# Mutating an antibody against a TIGR04076 family protein

The target is a TIGR04076 family protein from an Asgard group archaeon.

Target sequence: MAKKYPVKITIVRKFSSEEVFGHEHYYPDGRKSTLCPHFDENEEIIIDHAYIDLPSDWPCSWAWMDLWKDLSVLSLGGDFSHTEPRITYTTCRDGTKPVVFKLERIEEEEE

Starting antibody Fv, with heavy and light chains each numbered sequentially: VH: EVQLVESGGGVVQPGGSLRLSCAASGFTFSYYSMHWVRQAPGKGLEWVSVIGSGGSDTYYADSVKGRFSISRDDSKNSLYLQMNSLRTEDTALYYCAKNPSYTKGGITRFIPALGVWGQGTTVTVSS VL: QSVLTQPPSASGTPGQRVTISCSGSSSNIGNLIVNWYQQLPGTAPKLLIYSGDKRPSGVPDRFSGSKSGTSASLAISGLQSEDEADYYCAATGRGRTIVFGGGTKLTVL

Modelled complex:
Amino acid sequence: MAKKYPVKITIVRKFSSEEVFGHEHYYPDGRKSTLCPHFDENEEIIIDHAYIDLPSDWPCSWAWMDLWKDLSVLSLGGDFSHTEPRITYTTCRDGTKPVVFKLERIEEEEE
Amino acid sequence: EVQLVESGGGVVQPGGSLRLSCAASGFTFSYYSMHWVRQAPGKGLEWVSVIGSGGSDTYYADSVKGRFSISRDDSKNSLYLQMNSLRTEDTALYYCAKNPSYTKGGITRFIPALGVWGQGTTVTVSS
Amino acid sequence: QSVLTQPPSASGTPGQRVTISCSGSSSNIGNLIVNWYQQLPGTAPKLLIYSGDKRPSGVPDRFSGSKSGTSASLAISGLQSEDEADYYCAATGRGRTIVFGGGTKLTVL
């Protein structure tokens, strides 16, 4: 059975719609678009197991889709060529108020 | 039960050095970001430094940057603060602290707050 | 030291409602997490409110937090003598740095 590692997800930065557009941005229904409501900056989340399945309390299913490939690579012991070992960065797909994630494999409690 | 116990405080002259330790128990230490916070006598709280899980993400308050170095040893469940070039303004009670977390639905979320604090260790810098 | 401004003191009598303010900017209060800490005399601080308005387990519901614009508030209803303490607001900045307010000494008369 392949060894699986926990992965830590850090919310590095949230960009507001005002930051992205340079002005206030509104949804078609008139509500103001501001910041992602699903994650807080500097929040950390650890996925200890099941890197394939969407965890039931994961805050945003769209972000899960965006992170899933990178989580799988790290969880199975892989590395990326453009970052330090055990680390990668990615974003969610919401271009109107994007969130930047740092993903890091945890190896220090090797079991 | 979660416990954080600081040690290594003492009296030193300006320009001196001390190394503080924080012994942790009752939780999976390697999963948590750990912080140092200080409080000068009769004054408010001042954040000093943080180290992320895995040890690679360190940040410092401007007042200590270049003089203090935070580190951790996950095999010993210990957090450290190396304080060099000490000044009288560094006189304070030094606390270590960890983030609160909760586990639900297959994930553990760590709140960006200081949920558990130790009792503190006193550092006095005087001639 | 701090870009978060709190009144240096506050007071009330038992049973009253007291509000402690925390004034900042859009770059700290408006966009970032604001937490509140209680420090009883001679003890370590304790997390009282996190993420603006949430209470950790064990904190009575007479403590409440709110955030609007560039200000945050801690309200204590049904004031009790054991609430006499120092209260700090804090914001988490980029790089997981933390900025504390100057603190508010609450006296229960």

All structures and outcomes here are computed rather than measured, and each change in binding reflects how a structure prediction model scores that variant's interface.

## Step 1: heavy Ser33 to Asn, heavy Arg109 to Tyr, light Arg94 to Lys

Heavy Ser33 hydrogen-bonds to target Glu44, and light Arg94 lies against target Arg13. Heavy Arg109 forms a salt bridge with target Glu43 and bonds to the target's His38 backbone. Can other side chains do these jobs?

Prediction: The variant is inferior by the score, so the starting design remains the incumbent.

Heavy Asn33 adds a bond to target Lys8, while light Lys94 only grazes the target. Heavy Tyr109 rests on target Ile45 but loses both polar links, a plausible cause of the decline.

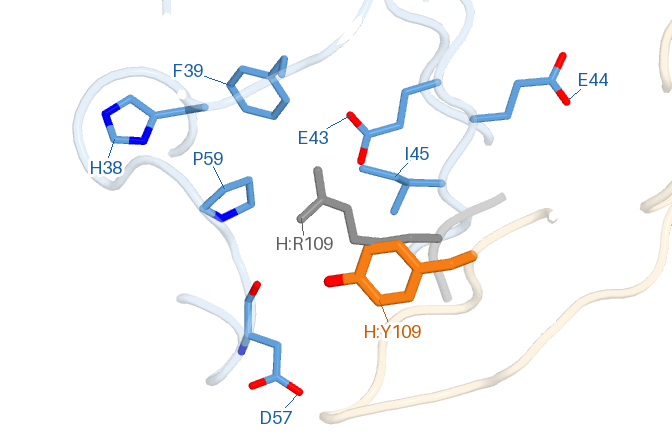
Heavy Arg109 to Tyr near target His38, Glu43 and Ile45, with the old side chain gray, the new one orange and target residues blue. Each close-up shows one of several predicted models, with close polar atoms joined by dashes; the text follows the consensus of the predictions, so the two can differ.

## Step 2: heavy Ile107 to Glu, Arg109 to Ile and Phe110 to Ala

Heavy Ile107 sits against target Ile45, Ile47, Pro55, Asp57 and Trp58, and heavy Arg109 pairs with target Glu43. Heavy Phe110 covers target Glu44 and Ile46. What happens when all three change?

Prediction: By the score, this design is far inferior, and it is dropped.

The model cannot place it reliably. Putting a charge into a mostly hydrophobic patch while removing a ring and a salt bridge probably costs too much.

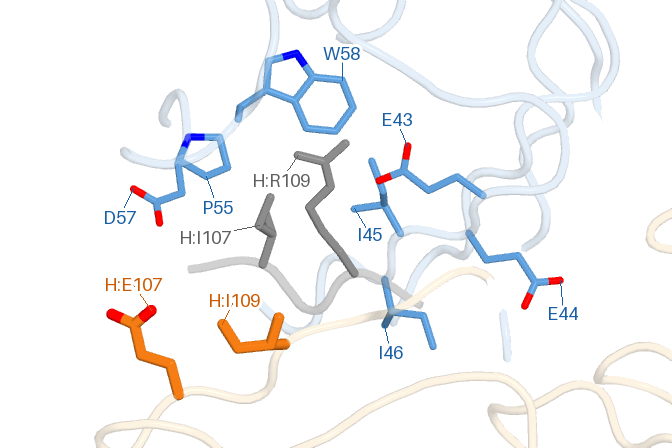
Heavy Ile107 to Glu and Arg109 to Ile, overlaid on the incumbent's pose near target Glu43, Ile45 and Trp58.

## Step 3: heavy Phe29 to Ser, Ser53 to Gly and Ile107 to Thr

Heavy Phe29 has no lasting target contact, heavy Ser53 bonds to target Lys8, and heavy Ile107 occupies the hydrophobic patch. How do smaller residues fare?

Prediction: They are inferior by the score, and the incumbent stays.

Heavy Gly53 loses the bond. Heavy Thr107 bonds to target His49 but keeps only target Pro55 from the patch, suggesting that threonine is too small and polar to cover it.

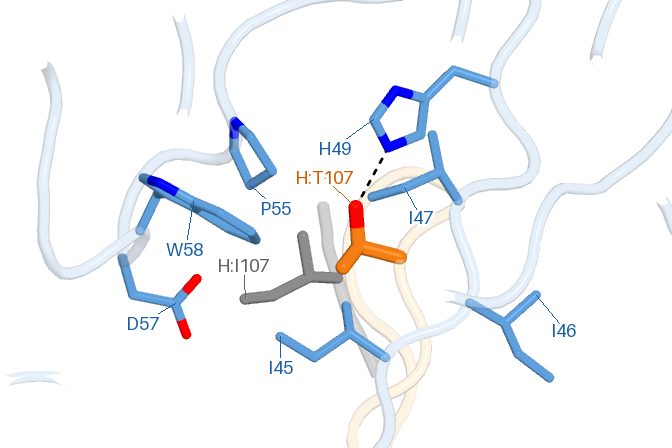
Heavy Ile107 to Thr among target Ile47, His49, Pro55 and Trp58.

## Step 4: heavy Thr28 to Lys, Gly54 to Lys and Thr108 to Val

Heavy Thr28 and Gly54 make no consistent target contact, while heavy Thr108 pairs backbones with target Ile46. What do two lysines and a valine bring?

Prediction: The result is about level by the score, and the incumbent holds.

Heavy Val108 keeps the backbone bond, which needs no threonine hydroxyl. Heavy Lys54 gains a salt bridge to target Glu108, perhaps offset by the loss of one between heavy Asp57 and target Lys102.

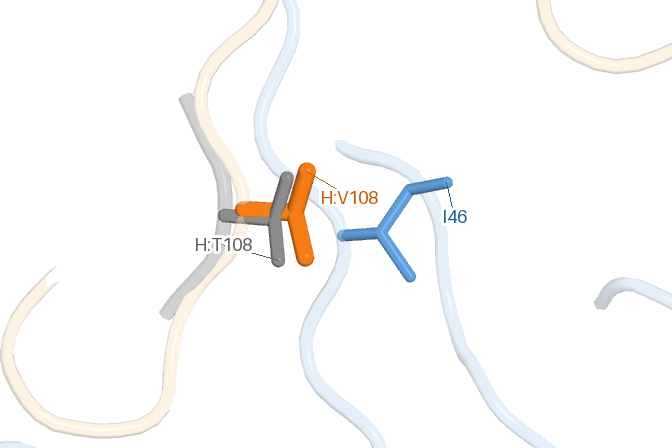
Heavy Thr108 to Val beside target Ile46.

## Step 5: heavy Gly105 to Ser, light Gly93 to Met

Both glycines hydrogen-bond through their backbones, heavy Gly105 to target Ser56 and light Gly93 to target Asn42. What follows from giving them side chains?

Prediction: The variant is comparable by the score and is not adopted.

Heavy Ser105 still bonds to target Ser56, whereas light Met93 only brushes target Asn42. Neither glycine appears essential.

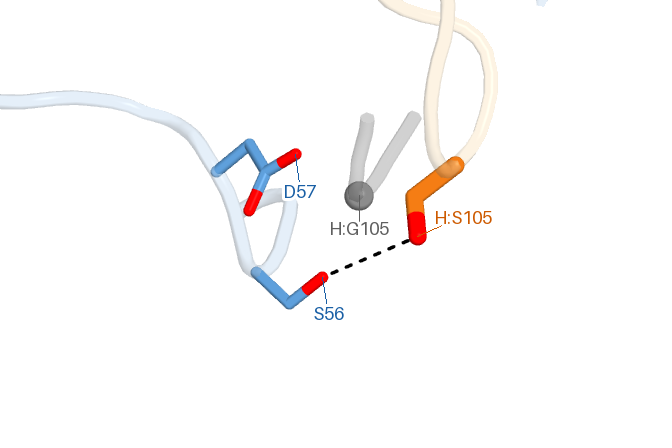
Heavy Gly105 to Ser beside target Ser56 and Asp57.

## Step 6: heavy Tyr31 to Leu, light Arg94 to Pro

Heavy Tyr31 leans on target Ile46 and Ile106, and light Arg94 sits near the like charge of target Arg13. Does replacing them matter?

Prediction: The score is essentially unchanged, and the incumbent remains.

Heavy Leu31 retains target Ile46, and light Pro94 falls out of contact. Relief from charge repulsion may balance the lost packing.

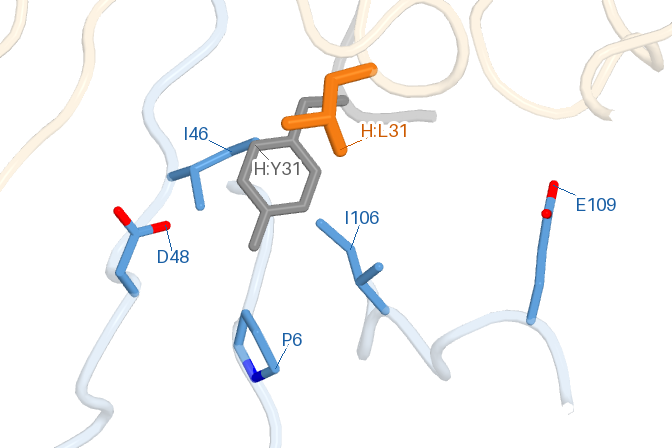
Heavy Tyr31 to Leu near target Ile46 and Ile106.

## Step 7: heavy Arg109 to Val, light Arg94 to Glu, light Arg96 to Leu

Heavy Arg109 and light Arg96 form salt bridges with target Glu43 and Glu44 respectively, while light Arg94 neighbors target Arg13. What if all three arginines go?

Prediction: This combination is far inferior by the score and is discarded.

No dependable binding geometry emerges. Losing positive charge opposite an acidic strand probably outweighs any benefit near target Arg13.

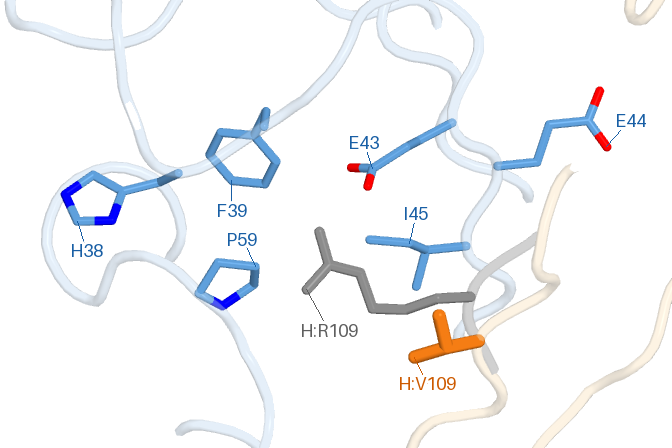
Heavy Arg109 to Val with target His38, Glu43 and Ile45.

## Step 8: heavy Thr108 to Tyr and Phe110 to Arg

Heavy Thr108 and Phe110 pair backbones with target Ile46 and Glu44 respectively, and the phenyl ring lies across both. How does that strand receive tyrosine and arginine?

Prediction: The score rates the pair far inferior, leaving the incumbent in place.

The modelled placement is too uncertain to read contacts from. The missing hydrophobic ring at heavy 110 is a reasonable suspect, though the two mutations are not separated.

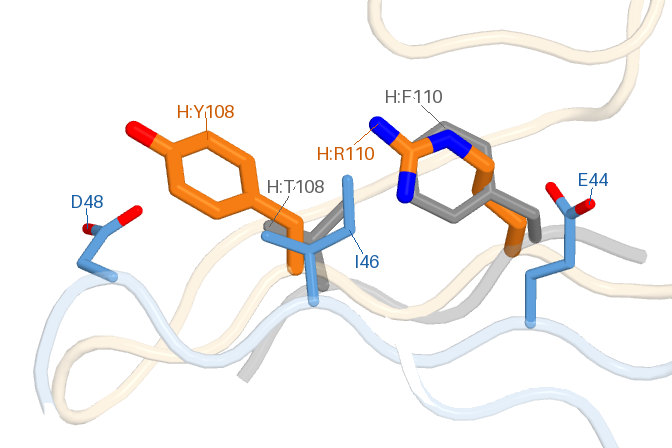
Heavy Phe110 to Arg and Thr108 to Tyr with target Glu44, Ile46 and Asp48.

## Step 9: heavy Tyr31 to Phe, Thr108 to Phe and Pro112 to Asp

Heavy Tyr31 and Thr108 both meet target Ile46, while heavy Pro112 rests on target Asn42. What do two phenylalanines and an aspartate change?

Prediction: The design is inferior by the score and is set aside.

Both rings contact target Ile46, but heavy Asp112 hardly reaches target Glu41 and Asn42, and some light-chain packing disappears. A negative charge may suit this acidic stretch poorly.

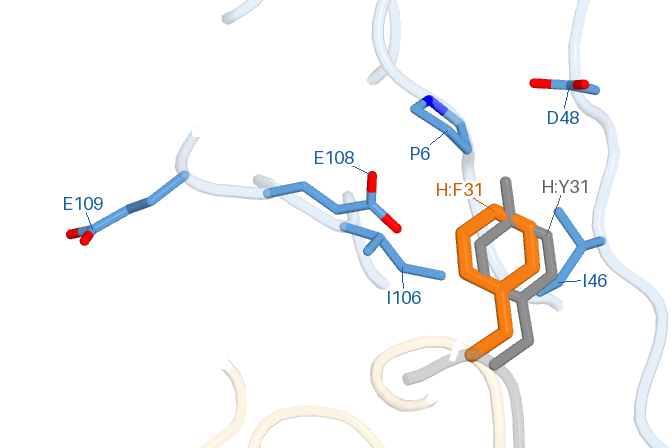
Heavy Tyr31 to Phe near target Pro6, Ile46 and Ile106.

## Step 10: heavy Ile107 to Met and Pro112 to Met

Heavy Ile107 covers the hydrophobic patch around target Trp58, and heavy Pro112 touches target Asn42. How does methionine do at both sites?

Prediction: It is superior by the score, and both mutations enter the incumbent.

Heavy Met107 keeps the whole patch, and heavy Met112 extends to target Glu43. Heavy Lys104 gains a salt bridge to target Asp57, and a backbone bond from heavy Gly106 to target Asp48 replaces that from heavy Gly105 to target Ser56. Flexible nonpolar side chains may let the loop settle more snugly.

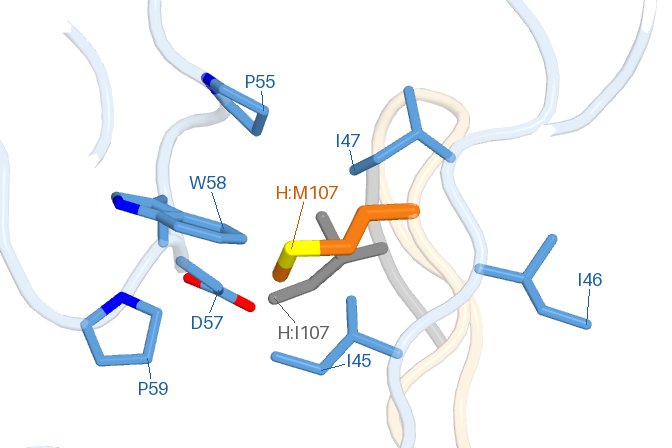
Heavy Ile107 to Met among target Ile45, Ile47, Pro55 and Trp58.

## Step 11: heavy Gly106 to Leu, heavy Phe110 to Lys, light Asn31 to Tyr

Heavy Gly106 now bonds to target Asp48, heavy Phe110 covers target Glu44 and Ile46, and light Asn31 touches target Leu35. Where do these mutations lead?

Prediction: The variant is far inferior by the score, so the step 10 incumbent stands.

Heavy Leu106 adds packing against target Asp48 and His49, and light Tyr31 still meets target Leu35. Heavy Lys110 keeps its backbone bond but loses the ring's packing, which, as in step 8, points to the value of phenylalanine.

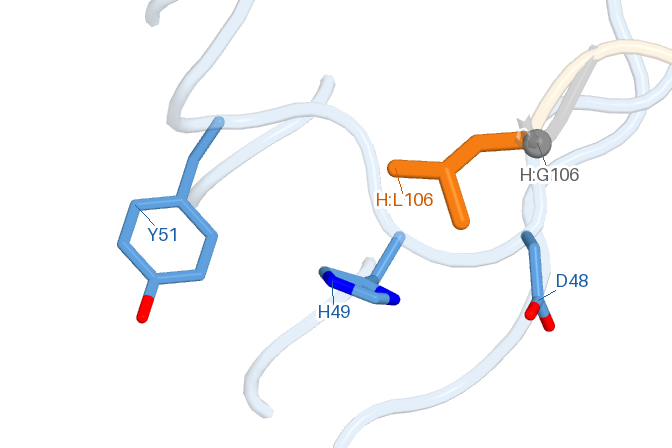
Heavy Gly106 to Leu near target Asp48, His49 and Tyr51.

## Step 12: heavy Gly106 to Asn, heavy Ile111 to Arg, light Asn31 to Tyr

Heavy Gly106 and light Asn31 contact target Asp48 and Leu35 respectively, while heavy Ile111 has no regular target partner. How does the same tyrosine fare in different company?

Prediction: Superior by the score, this design becomes the incumbent.

Heavy Asn106 keeps its backbone bond, adds a bond to the target's Asp53 backbone and touches target Pro55. Heavy Arg111 forms a salt bridge with target Glu43, and light Tyr31 bonds to target Ser16 and Glu19. Any of these links could contribute, and the tyrosine alone is unlikely to explain step 11.

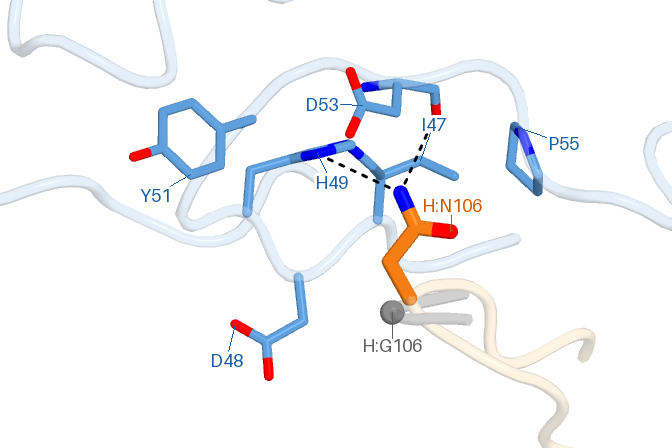
Heavy Gly106 to Asn near target Asp48, Asp53 and Pro55.

## Step 13: heavy Tyr31 to Ala, Ser33 to Gly and Asn106 to Val

Heavy Tyr31 lies on target Ile46 and Ile106, and heavy Ser33 now only skims target Glu44. Heavy Asn106 bonds to target Asp48 and Asp53. What comes of trimming two side chains and making the third nonpolar?

Prediction: By the score the result is far inferior, and nothing carries forward.

The model finds no convincing arrangement. Alanine gives up aromatic packing and valine's side chain cannot hydrogen-bond, so either or both may be responsible.

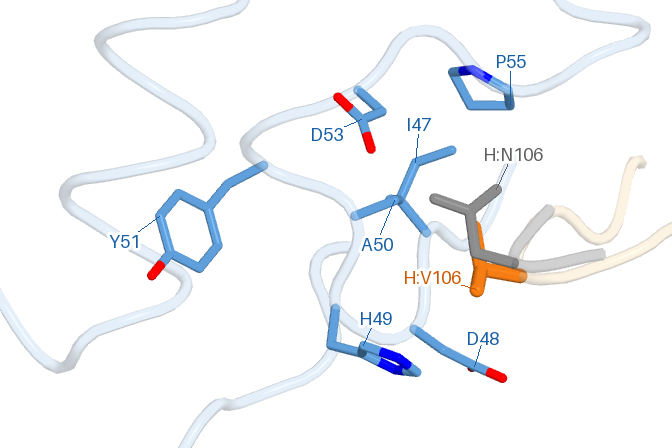
Heavy Asn106 to Val with target Asp48, Asp53 and Pro55.

## Step 14: heavy Ser30 to Arg, heavy Gly54 to Asp, light Gly30 to Glu

Heavy Ser30 and Gly54 lack stable target contacts, and light Gly30 just grazes target Leu35. What does charge do at these edges?

Prediction: The variant is superior by the score and takes over as the incumbent.

Heavy Arg30 forms a salt bridge with target Glu108, while heavy Asp54 and light Glu30 make little or no contact. The new bridge may help, but light Arg96 loses its own to target Glu44, so the contacts only partly explain the gain.

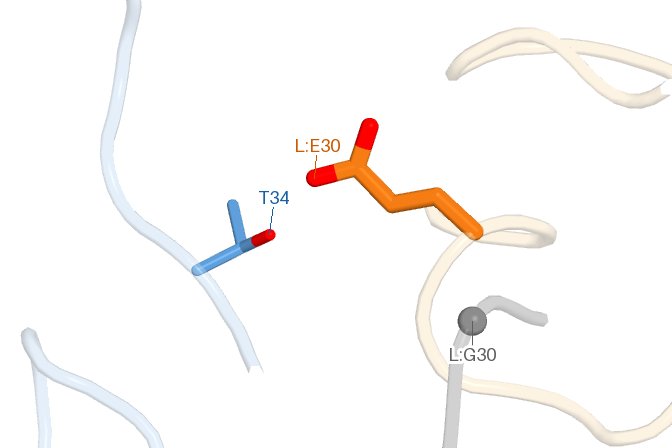
Light Gly30 to Glu beside target Thr34.

## The final design

The step 14 incumbent is the overall best, far superior to the start by the score, with a confidently predicted interface. It carries heavy Arg30, Asp54, Asn106, Met107, Arg111 and Met112, plus light Glu30 and Tyr31.

Final sequence: VH: EVQLVESGGGVVQPGGSLRLSCAASGFTFRYYSMHWVRQAPGKGLEWVSVIGSDGSDTYYADSVKGRFSISRDDSKNSLYLQMNSLRTEDTALYYCAKNPSYTKGNMTRFRMALGVWGQGTTVTVSS VL: QSVLTQPPSASGTPGQRVTISCSGSSSNIEYLIVNWYQQLPGTAPKLLIYSGDKRPSGVPDRFSGSKSGTSASLAISGLQSEDEADYYCAATGRGRTIVFGGGTKLTVL

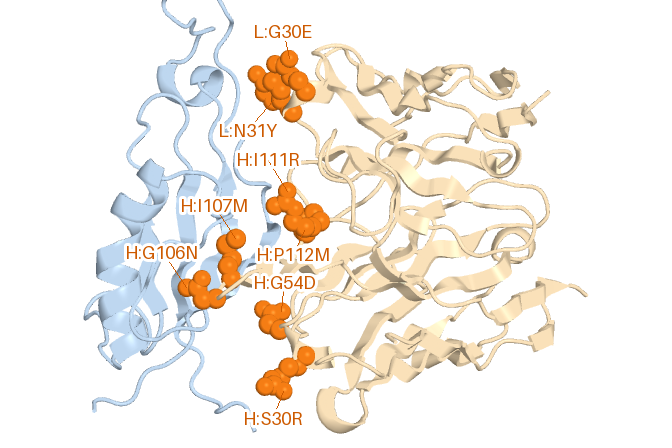
The final complex, with the target pale blue, the binder pale orange and side chains that differ from the start as orange spheres.

## What this target wants

The predictions favor a heavy CDR3 loop whose positions 106, 108 and 110 pair backbones with target Asp48, Ile46 and Glu44. They favor methionine or isoleucine at heavy 107 for the hydrophobic patch, and phenylalanine at heavy 110 across the strand.

Around that core, the best-scoring design places arginines at heavy 109 and 111 against target Glu43, and another at heavy 30 against target Glu108. Heavy Asn106, heavy Met112 and light Tyr31 add hydrogen bonding or packing, though each arrives with other mutations and none earns sole credit.

The same caveat applies to what the predictions disfavor: polar or charged residues at heavy 107, replacing heavy Arg109 or Phe110, an acid at heavy 112, and stripping heavy 31 and 33 while putting valine at heavy 106.